# Changes to an antibody Fv against a bacterial CheY-like protein

The target is a bacterial CheY-like chemotaxis protein.

Target sequence (residues written without a prefix): MKPIKILLVEDNEGDIVLTCDALEDCRIVNEVTVIRDGESAINFFKNLKDKDSRPDLVLLDINLPKKNGIEVLIFLKNNETYKQMPVIMLTTSSSEKDITLSYKNYANCYITKPIEVAEFMEAITKIEEFWFNIVTIPQR

Starting Fv (heavy chain H: and light chain L:, each numbered sequentially): VH: DVKLQESGGGLVQPGGSLKLSCAASGFTFSSYRMSWVRQTPEKRLEWVAYISIDGSNTYYPDTVKGRFTISRDNAKNTLYLQMNSLKEDTAMYYCARIDTWNYQGMHFDVWGAGTTVTVSS VL: DIQMTQSPSSLSASLGGKVTITCKASQDIPDFLAWYQHKPGKGPRLLIHYASRLQPGIPSRFSGSGSGRDYSFSISNLEPEDIATYYCLQYFSDWTFGGGTKLEIK

Predicted starting complex, target first:
Amino acid sequence: MKPIKILLVEDNEGDIVLTCDALEDCRIVNEVTVIRDGESAINFFKNLKDKDSRPDLVLLDINLPKKNGIEVLIFLKNNETYKQMPVIMLTTSSSEKDITLSYKNYANCYITKPIEVAEFMEAITKIEEFWFNIVTIPQR
Amino acid sequence: DVKLQESGGGLVQPGGSLKLSCAASGFTFSSYRMSWVRQTPEKRLEWVAYISIDGSNTYYPDTVKGRFTISRDNAKNTLYLQMNSLKEDTAMYYCARIDTWNYQGMHFDVWGAGTTVTVSS
Amino acid sequence: DIQMTQSPSSLSASLGGKVTITCKASQDIPDFLAWYQHKPGKGPRLLIHYASRLQPGIPSRFSGSGSGRDYSFSISNLEPEDIATYYCLQYFSDWTFGGGTKLEIK
């Protein structure tokens, strides 16, 4: 079986380490690609050559250099090829504006990062458990 | 043992044509993306063709686009490169497998030993 | 098109020593970089992918590092079989190889 393909778009090194550690501890075999700015994230999708290269799920922070996470979300959800892909906002922002704008642009989920390390890692474990064990997602 | 074996190289006149073959063994050929990469006399490596698993997507750099055609026969475990209108194409041509099992990239993980193409008048 | 500048073009080092080769990309390639060893009469051999991930069966004296545009490759405890030409490859947008580094052991 192929690993589950996760794209993590995040520029904070601490959060990258915590997220990757939590996903490594999960029972489901997964491969994580990390991209640290919104422009590179958009280019990653533009450079994909076939459907088997597509992520199964995107974990997307809003506060990113070059292009922010909302711009990445808009790109994905306006693209006929990628709009059905699950995009989960995982971000420090708890502002009502960011939450509303994310759901208006068809984010599948919005999660404010917990402050505490243990709660952060538990949140990642629950995301993985829900989206890969419980939810049926569209074929790539 | 995973193996790629190129054949079909040789001497050809400018404007001529040549078809290269690559026989694959030791792995499930139909599960892997494939490529052709060449090494010029100046020792530069250049990608020249890409083909997806089922052959439905192909890509070429501008230097060979319209002159080269990559194809595959998954039933015969064979990759092909049709080269037409040959000009500054003298090189060692390598068959290369693209890593399908590693999501972190489309790098070349297995190469053949190459076959030489010489274009001379 | 992403250009790759590899340096040095050649180097000479003593057995047991350490060498470092660098590649610089013309734009960010978020760790989509591989390192290859190439010996005459053989196809290139993949050593490292995703900037720092060592291929199975490759000795740990080979290593890679870097991020963004700037990447490095090192060989420690040089052995005679390390005589080869080494290439980087970016694979973020199509494929671009560095110009190569010829390694000799003195």

All structures and binding effects described here are computed predictions, and none has been measured.

## 1. H:T100I and L:D94G

The mutant combining H:T100I and L:D94G is predicted to be severely damaging relative to the starting Fv. In the starting model, L:D94 in CDR-L3 forms a salt bridge with target K49, while H:T100 in CDR-H3 makes no stable contact. The mutant cannot be placed reliably on the target, so its contacts are unknown. Removing the carboxylate that pairs with the lysine is a plausible cause, but neither change is tested alone. The starting Fv remains the parent sequence.

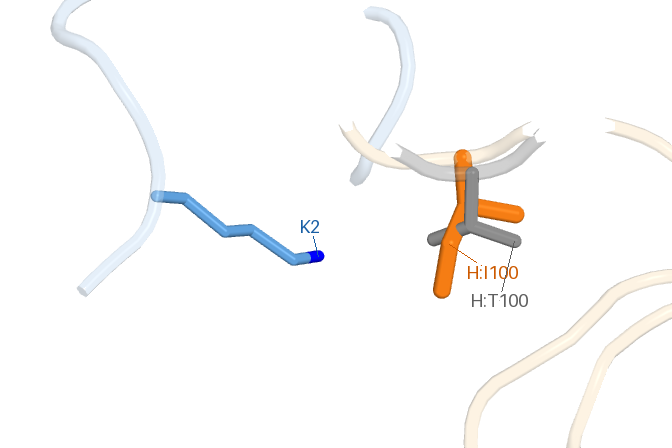
H:T100I near target K2, with the mutant overlaid on the parent pose, the old side chain in gray, the new one in orange and the target residue in blue. Throughout, dashed lines are the polar contacts of just the one model drawn; only those that persist from model to model count as bonds in the text.

## 2. H:F108M and L:S93G

With H:F108M and L:S93G together, predicted affinity is higher. Position H:108 in CDR-H3 has no persistent target contact as either residue. L:S93 in CDR-L3 only grazes target N47, and the glycine grazes both N47 and K49. These marginal contacts do not explain the gain, and neither change can be credited separately. Both enter the parent sequence.

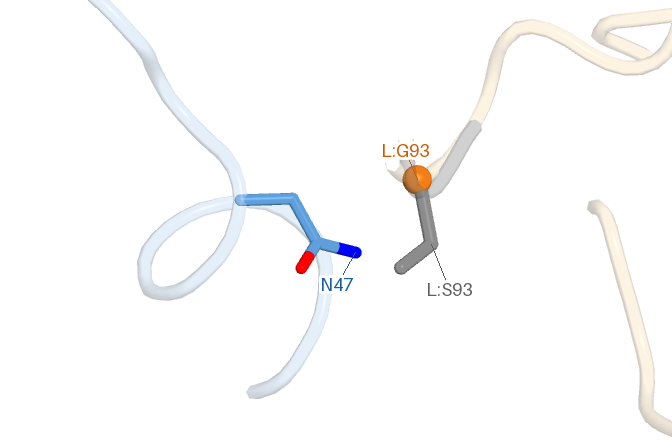
L:S93G beside target N47.

## 3. H:R33Y

H:R33Y, in CDR-H1, is predicted to be strongly deleterious. The arginine makes a salt bridge with target D50 and a hydrogen bond to target S53, whereas the tyrosine mutant yields no trustworthy binding geometry. Tyrosine can donate a hydrogen bond but carries no positive charge, which suggests that charge pairing with D50 helps anchor the Fv. The parent sequence keeps its arginine.

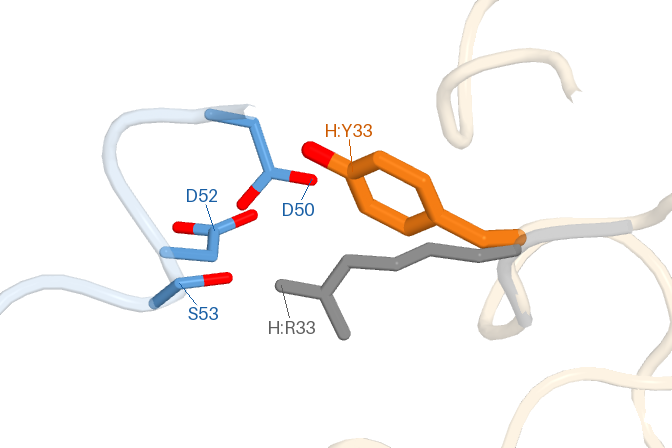
H:R33Y overlaid on the parent pose, with target D50, D52 and S53.

## 4. H:Y50F

The CDR-H2 change H:Y50F is predicted to be beneficial. The tyrosine lies against target K49 and hydrogen-bonds to target D50. Phenylalanine keeps the K49 packing and gives up the hydrogen bond, while nearby H:S52 now rests against D50.

The ring appears to be the useful part of this residue. A hydroxyl must shed water to enter an interface, and its hydrogen bond here may not repay that cost. H:Y50F is carried forward.

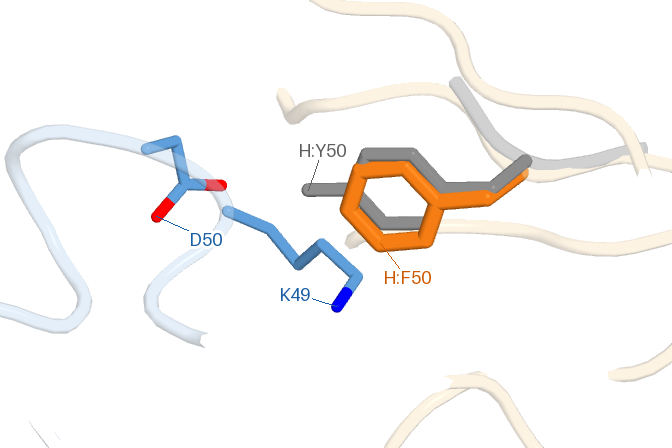
H:Y50F with target K49 and D50.

## 5. H:N102H

Introducing H:N102H into CDR-H3 is predicted to be advantageous. Both asparagine and histidine merely brush target E31, and the differences appear elsewhere. The neighbouring H:Y103 gains packing against K5, I6 and T33 on the target's strands, while L:D31 loses its salt bridge with target R36.

Histidine may act indirectly, favoring a loop shape that seats the tyrosine well enough to outweigh the lost ion pair. The change joins the parent sequence.

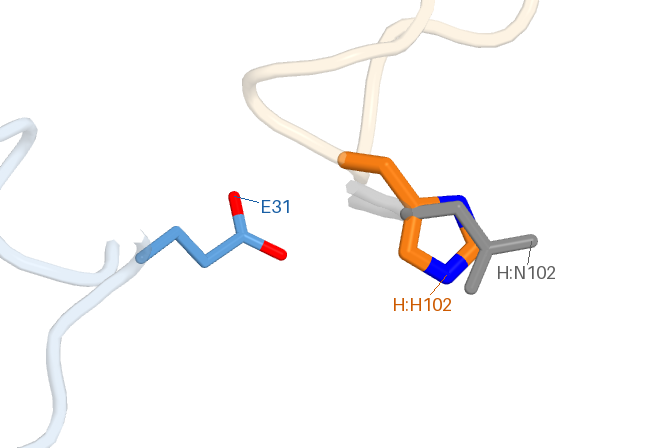
H:N102H next to target E31.

## 6. L:Y50H

L:Y50H, in CDR-L2, is predicted to be neutral. In the parent sequence, this tyrosine has only glancing contact with target T33 and V34. Histidine makes no lasting contact, and H:Y103 loses its packing against target F44. Neither loss seems to cost much, consistent with a peripheral role for L:50. The change is not adopted.

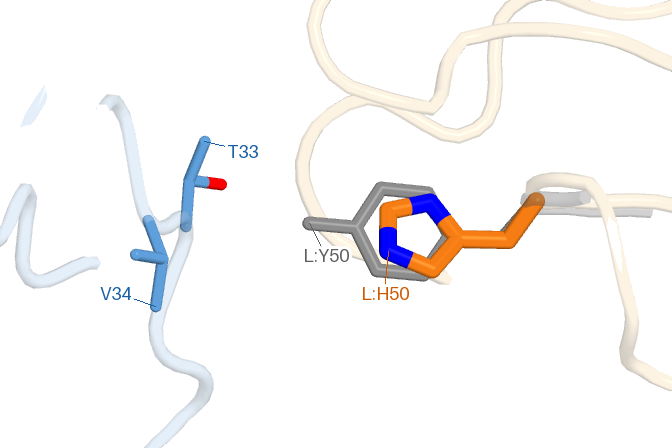
L:Y50H near target T33 and V34.

## 7. H:F50E and H:W101R

Predicted affinity is far lower when H:F50E is paired with H:W101R. The glutamate replaces ring packing on target K49 with a salt bridge, and H:101 in CDR-H3 skims target E31 as either residue. The surrounding contacts rearrange. H:R33 gains packing and a salt bridge with target D52 but loses its hydrogen bond to S53, and H:Y59 gains a hydrogen bond to target D50. H:S52 comes away from D50, and H:Y103 from target I6.

New salt bridges evidently do not guarantee a better interface. Burying a carboxylate in place of a ring may be costly, although the tryptophan replacement could also be responsible. Both changes are dropped.

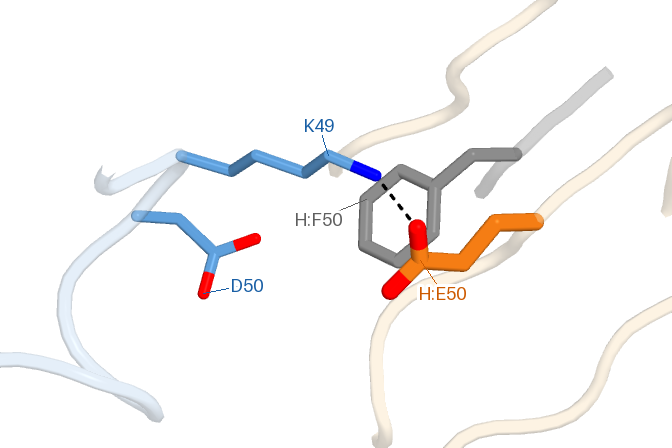
H:F50E with target K49 and D50.

## 8. H:Q104R

The H:Q104R mutant has lower predicted affinity than the parent sequence. This CDR-H3 glutamine hydrogen-bonds to the backbone of target V32. Arginine retains that bond and adds one from its own backbone to target E31, so the contacts do not account for the decline. A longer, charged side chain may be harder to accommodate along this strand. Glutamine stays.

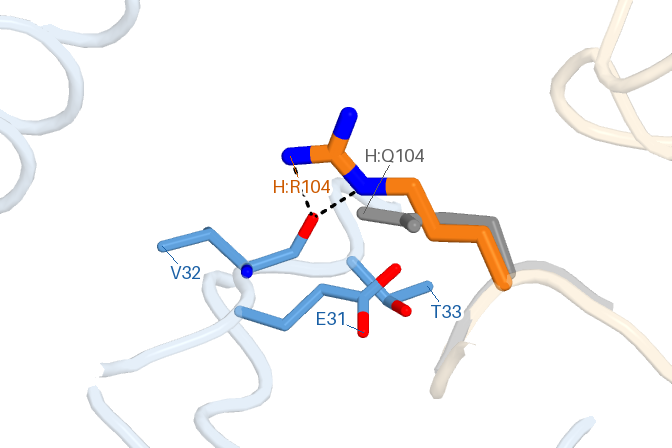
H:Q104R alongside target E31, V32 and T33.

## 9. L:F92M

In CDR-L3, L:F92M is predicted to be highly damaging. The phenylalanine sits against N43 and F44 on a target helix, and its backbone hydrogen-bonds to target N47. Methionine still reaches N43 and F44, but the backbone bond disappears, and H:Y103 loses contact with target I6 and F44.

A rigid, flat ring probably holds this region in register better than a flexible chain does, with effects that extend to the heavy chain. The parent sequence is unchanged.

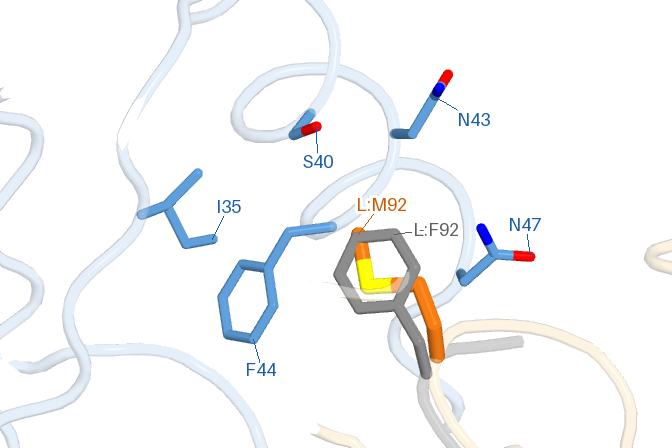
L:F92M among target I35, S40, N43, F44 and N47.

## 10. L:F92Y

At the same position, L:F92Y is predicted to be deleterious, though less so than methionine. Tyrosine preserves the packing on target N43 and F44 and the backbone bond to N47, and it adds hydrogen bonds to the target backbone at S40 and F44.

The contacts alone would not suggest a loss. Keeping the ring may explain the milder outcome, while the hydroxyl may cost more in desolvation or crowding than its bonds return. Phenylalanine is retained.

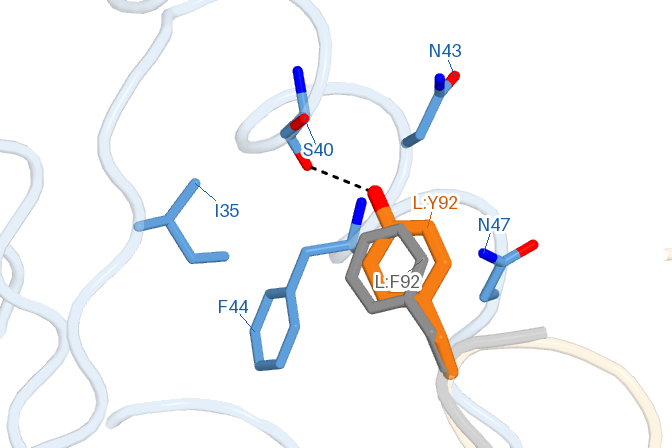
L:F92Y among target I35, S40, N43, F44 and N47.

## 11. H:R33Y and L:P30V

Combining H:R33Y with the CDR-L1 change L:P30V gives much lower predicted affinity. H:Y33 packs against target D50 and hydrogen-bonds to D50 and S53, but cannot replace the arginine's salt bridge. L:V30 contacts target I35, as the proline does. Elsewhere, H:S52 and H:N57 both lose their packing on D50, and L:D28 loses its salt bridge with target K66.

Because H:R33Y alone is strongly deleterious in mutant 3, it is the likely main cause, and L:P30V does not rescue it. Neither change is kept.

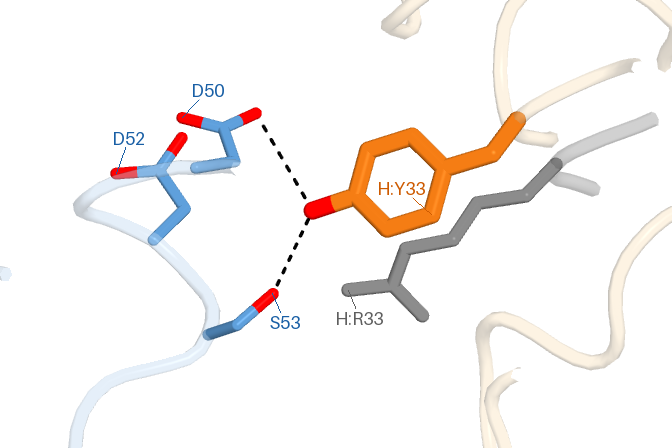
H:R33Y with target D50, D52 and S53.

## 12. H:M106Y and L:Y50W

Together, H:M106Y and L:Y50W are predicted to be damaging. H:M106 in CDR-H3 lies against target K49. Tyrosine keeps that contact, adds packing on target S53, and forms hydrogen bonds to D50, S53 and the K49 backbone. L:W50, like the tyrosine it replaces, hardly engages target T33 and V34, and the salt bridge from L:D31 to target R36 returns.

The added contacts leave the decline unexplained. Either larger side chain could introduce strain, but their effects cannot be separated. The parent sequence stands.

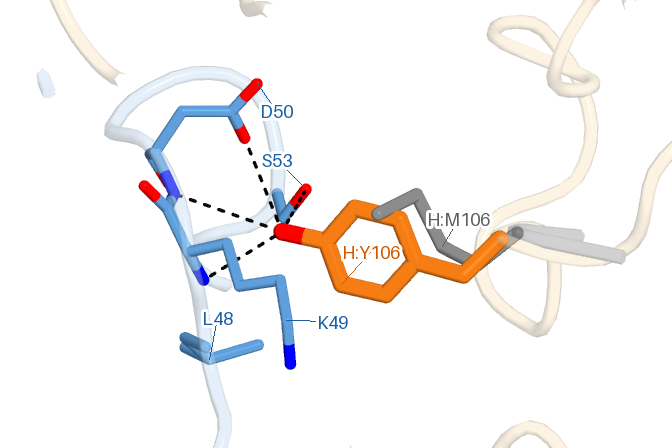
H:M106Y beside target L48, K49, D50 and S53.

## 13. H:S52T

H:S52T, in CDR-H2, is predicted to be tolerated, with no clear gain. Threonine rests against target D50 as serine does, while H:N57 loses its own contact with D50. There appears to be room for the extra methyl group but no benefit from it, and the parent sequence keeps serine.

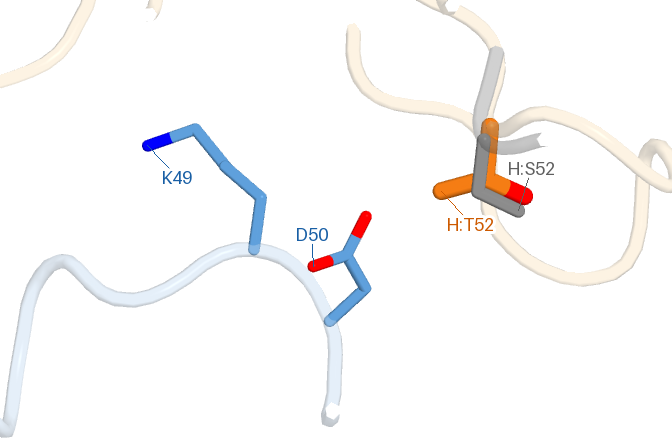
H:S52T near target K49 and D50.

## 14. H:Y103W and L:Y50N

Predicted affinity is about the same with H:Y103W and L:Y50N. H:Y103 covers target K5, I6, E31, T33, F44 and P55, and its backbone hydrogen-bonds to E31. Tryptophan gives up I6, keeps the rest and extends to target S53 and R54. L:N50 loses the tyrosine's faint contact with target T33 and V34, and H:Q104 no longer bonds to the backbone of target V32.

The surface beneath H:103 seems to accept either aromatic residue, although opposing effects of the two changes could be cancelling. Neither is carried forward.

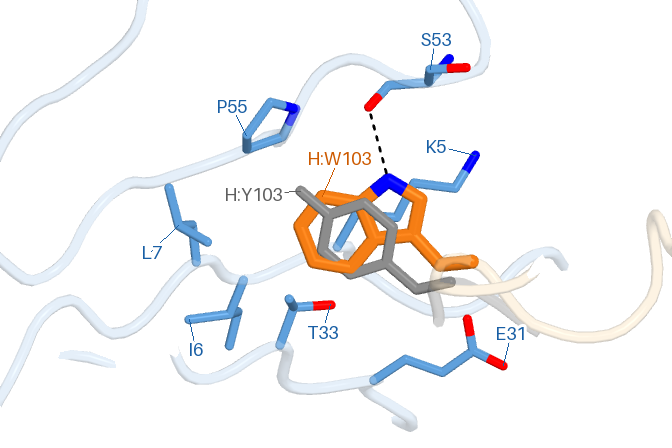
H:Y103W against target K5, I6, L7, E31, T33, S53 and P55.

## Final design

The best design is mutant 5, which carries H:Y50F, H:N102H, H:F108M and L:S93G. Its predicted affinity is far higher than that of the starting Fv, and its interface is modelled with confidence.

Final sequence: VH: DVKLQESGGGLVQPGGSLKLSCAASGFTFSSYRMSWVRQTPEKRLEWVAFISIDGSNTYYPDTVKGRFTISRDNAKNTLYLQMNSLKEDTAMYYCARIDTWHYQGMHMDVWGAGTTVTVSS VL: DIQMTQSPSSLSASLGGKVTITCKASQDIPDFLAWYQHKPGKGPRLLIHYASRLQPGIPSRFSGSGSGRDYSFSISNLEPEDIATYYCLQYFGDWTFGGGTKLEIK

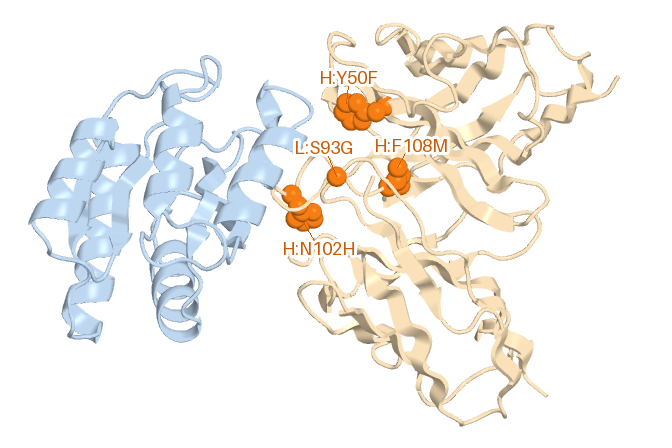
The whole final complex, with the target in pale blue, the Fv in pale orange and the side chains that differ from the start as orange spheres.

## What the target wants from a binder

At the target's K49–D50 loop, the predictions favor complementary charges surrounded by nonpolar packing. H:R33 pairs with D50 and hydrogen-bonds to S53, while L:D94 pairs with K49. H:F50, H:Y59, H:M106 and L:W95 pack around that lysine, with phenylalanine preferred to tyrosine at H:50. A small residue, serine or threonine, suits H:52.

On the target's helix and strands, the predictions favor aromatic rings. Phenylalanine is the best residue tried at L:92, against N43 and F44, and L:F32 contacts T33 and F44. Tyrosine at H:103, or possibly tryptophan, spreads across the strands, with histidine at H:102 and glutamine at H:104 as its preferred neighbours. L:50 appears less important.

The models argue against removing the positive charge at H:33, replacing the ring at L:92 with a flexible chain, or placing a ring hydroxyl at H:50 or L:92. Glycine at L:94, glutamate at H:50 and tyrosine at H:106 are also suspect, though each appears only in a double mutant. Extra hydrogen bonds and salt bridges are by themselves a poor guide here, since several mutants gain them and still have lower predicted affinity.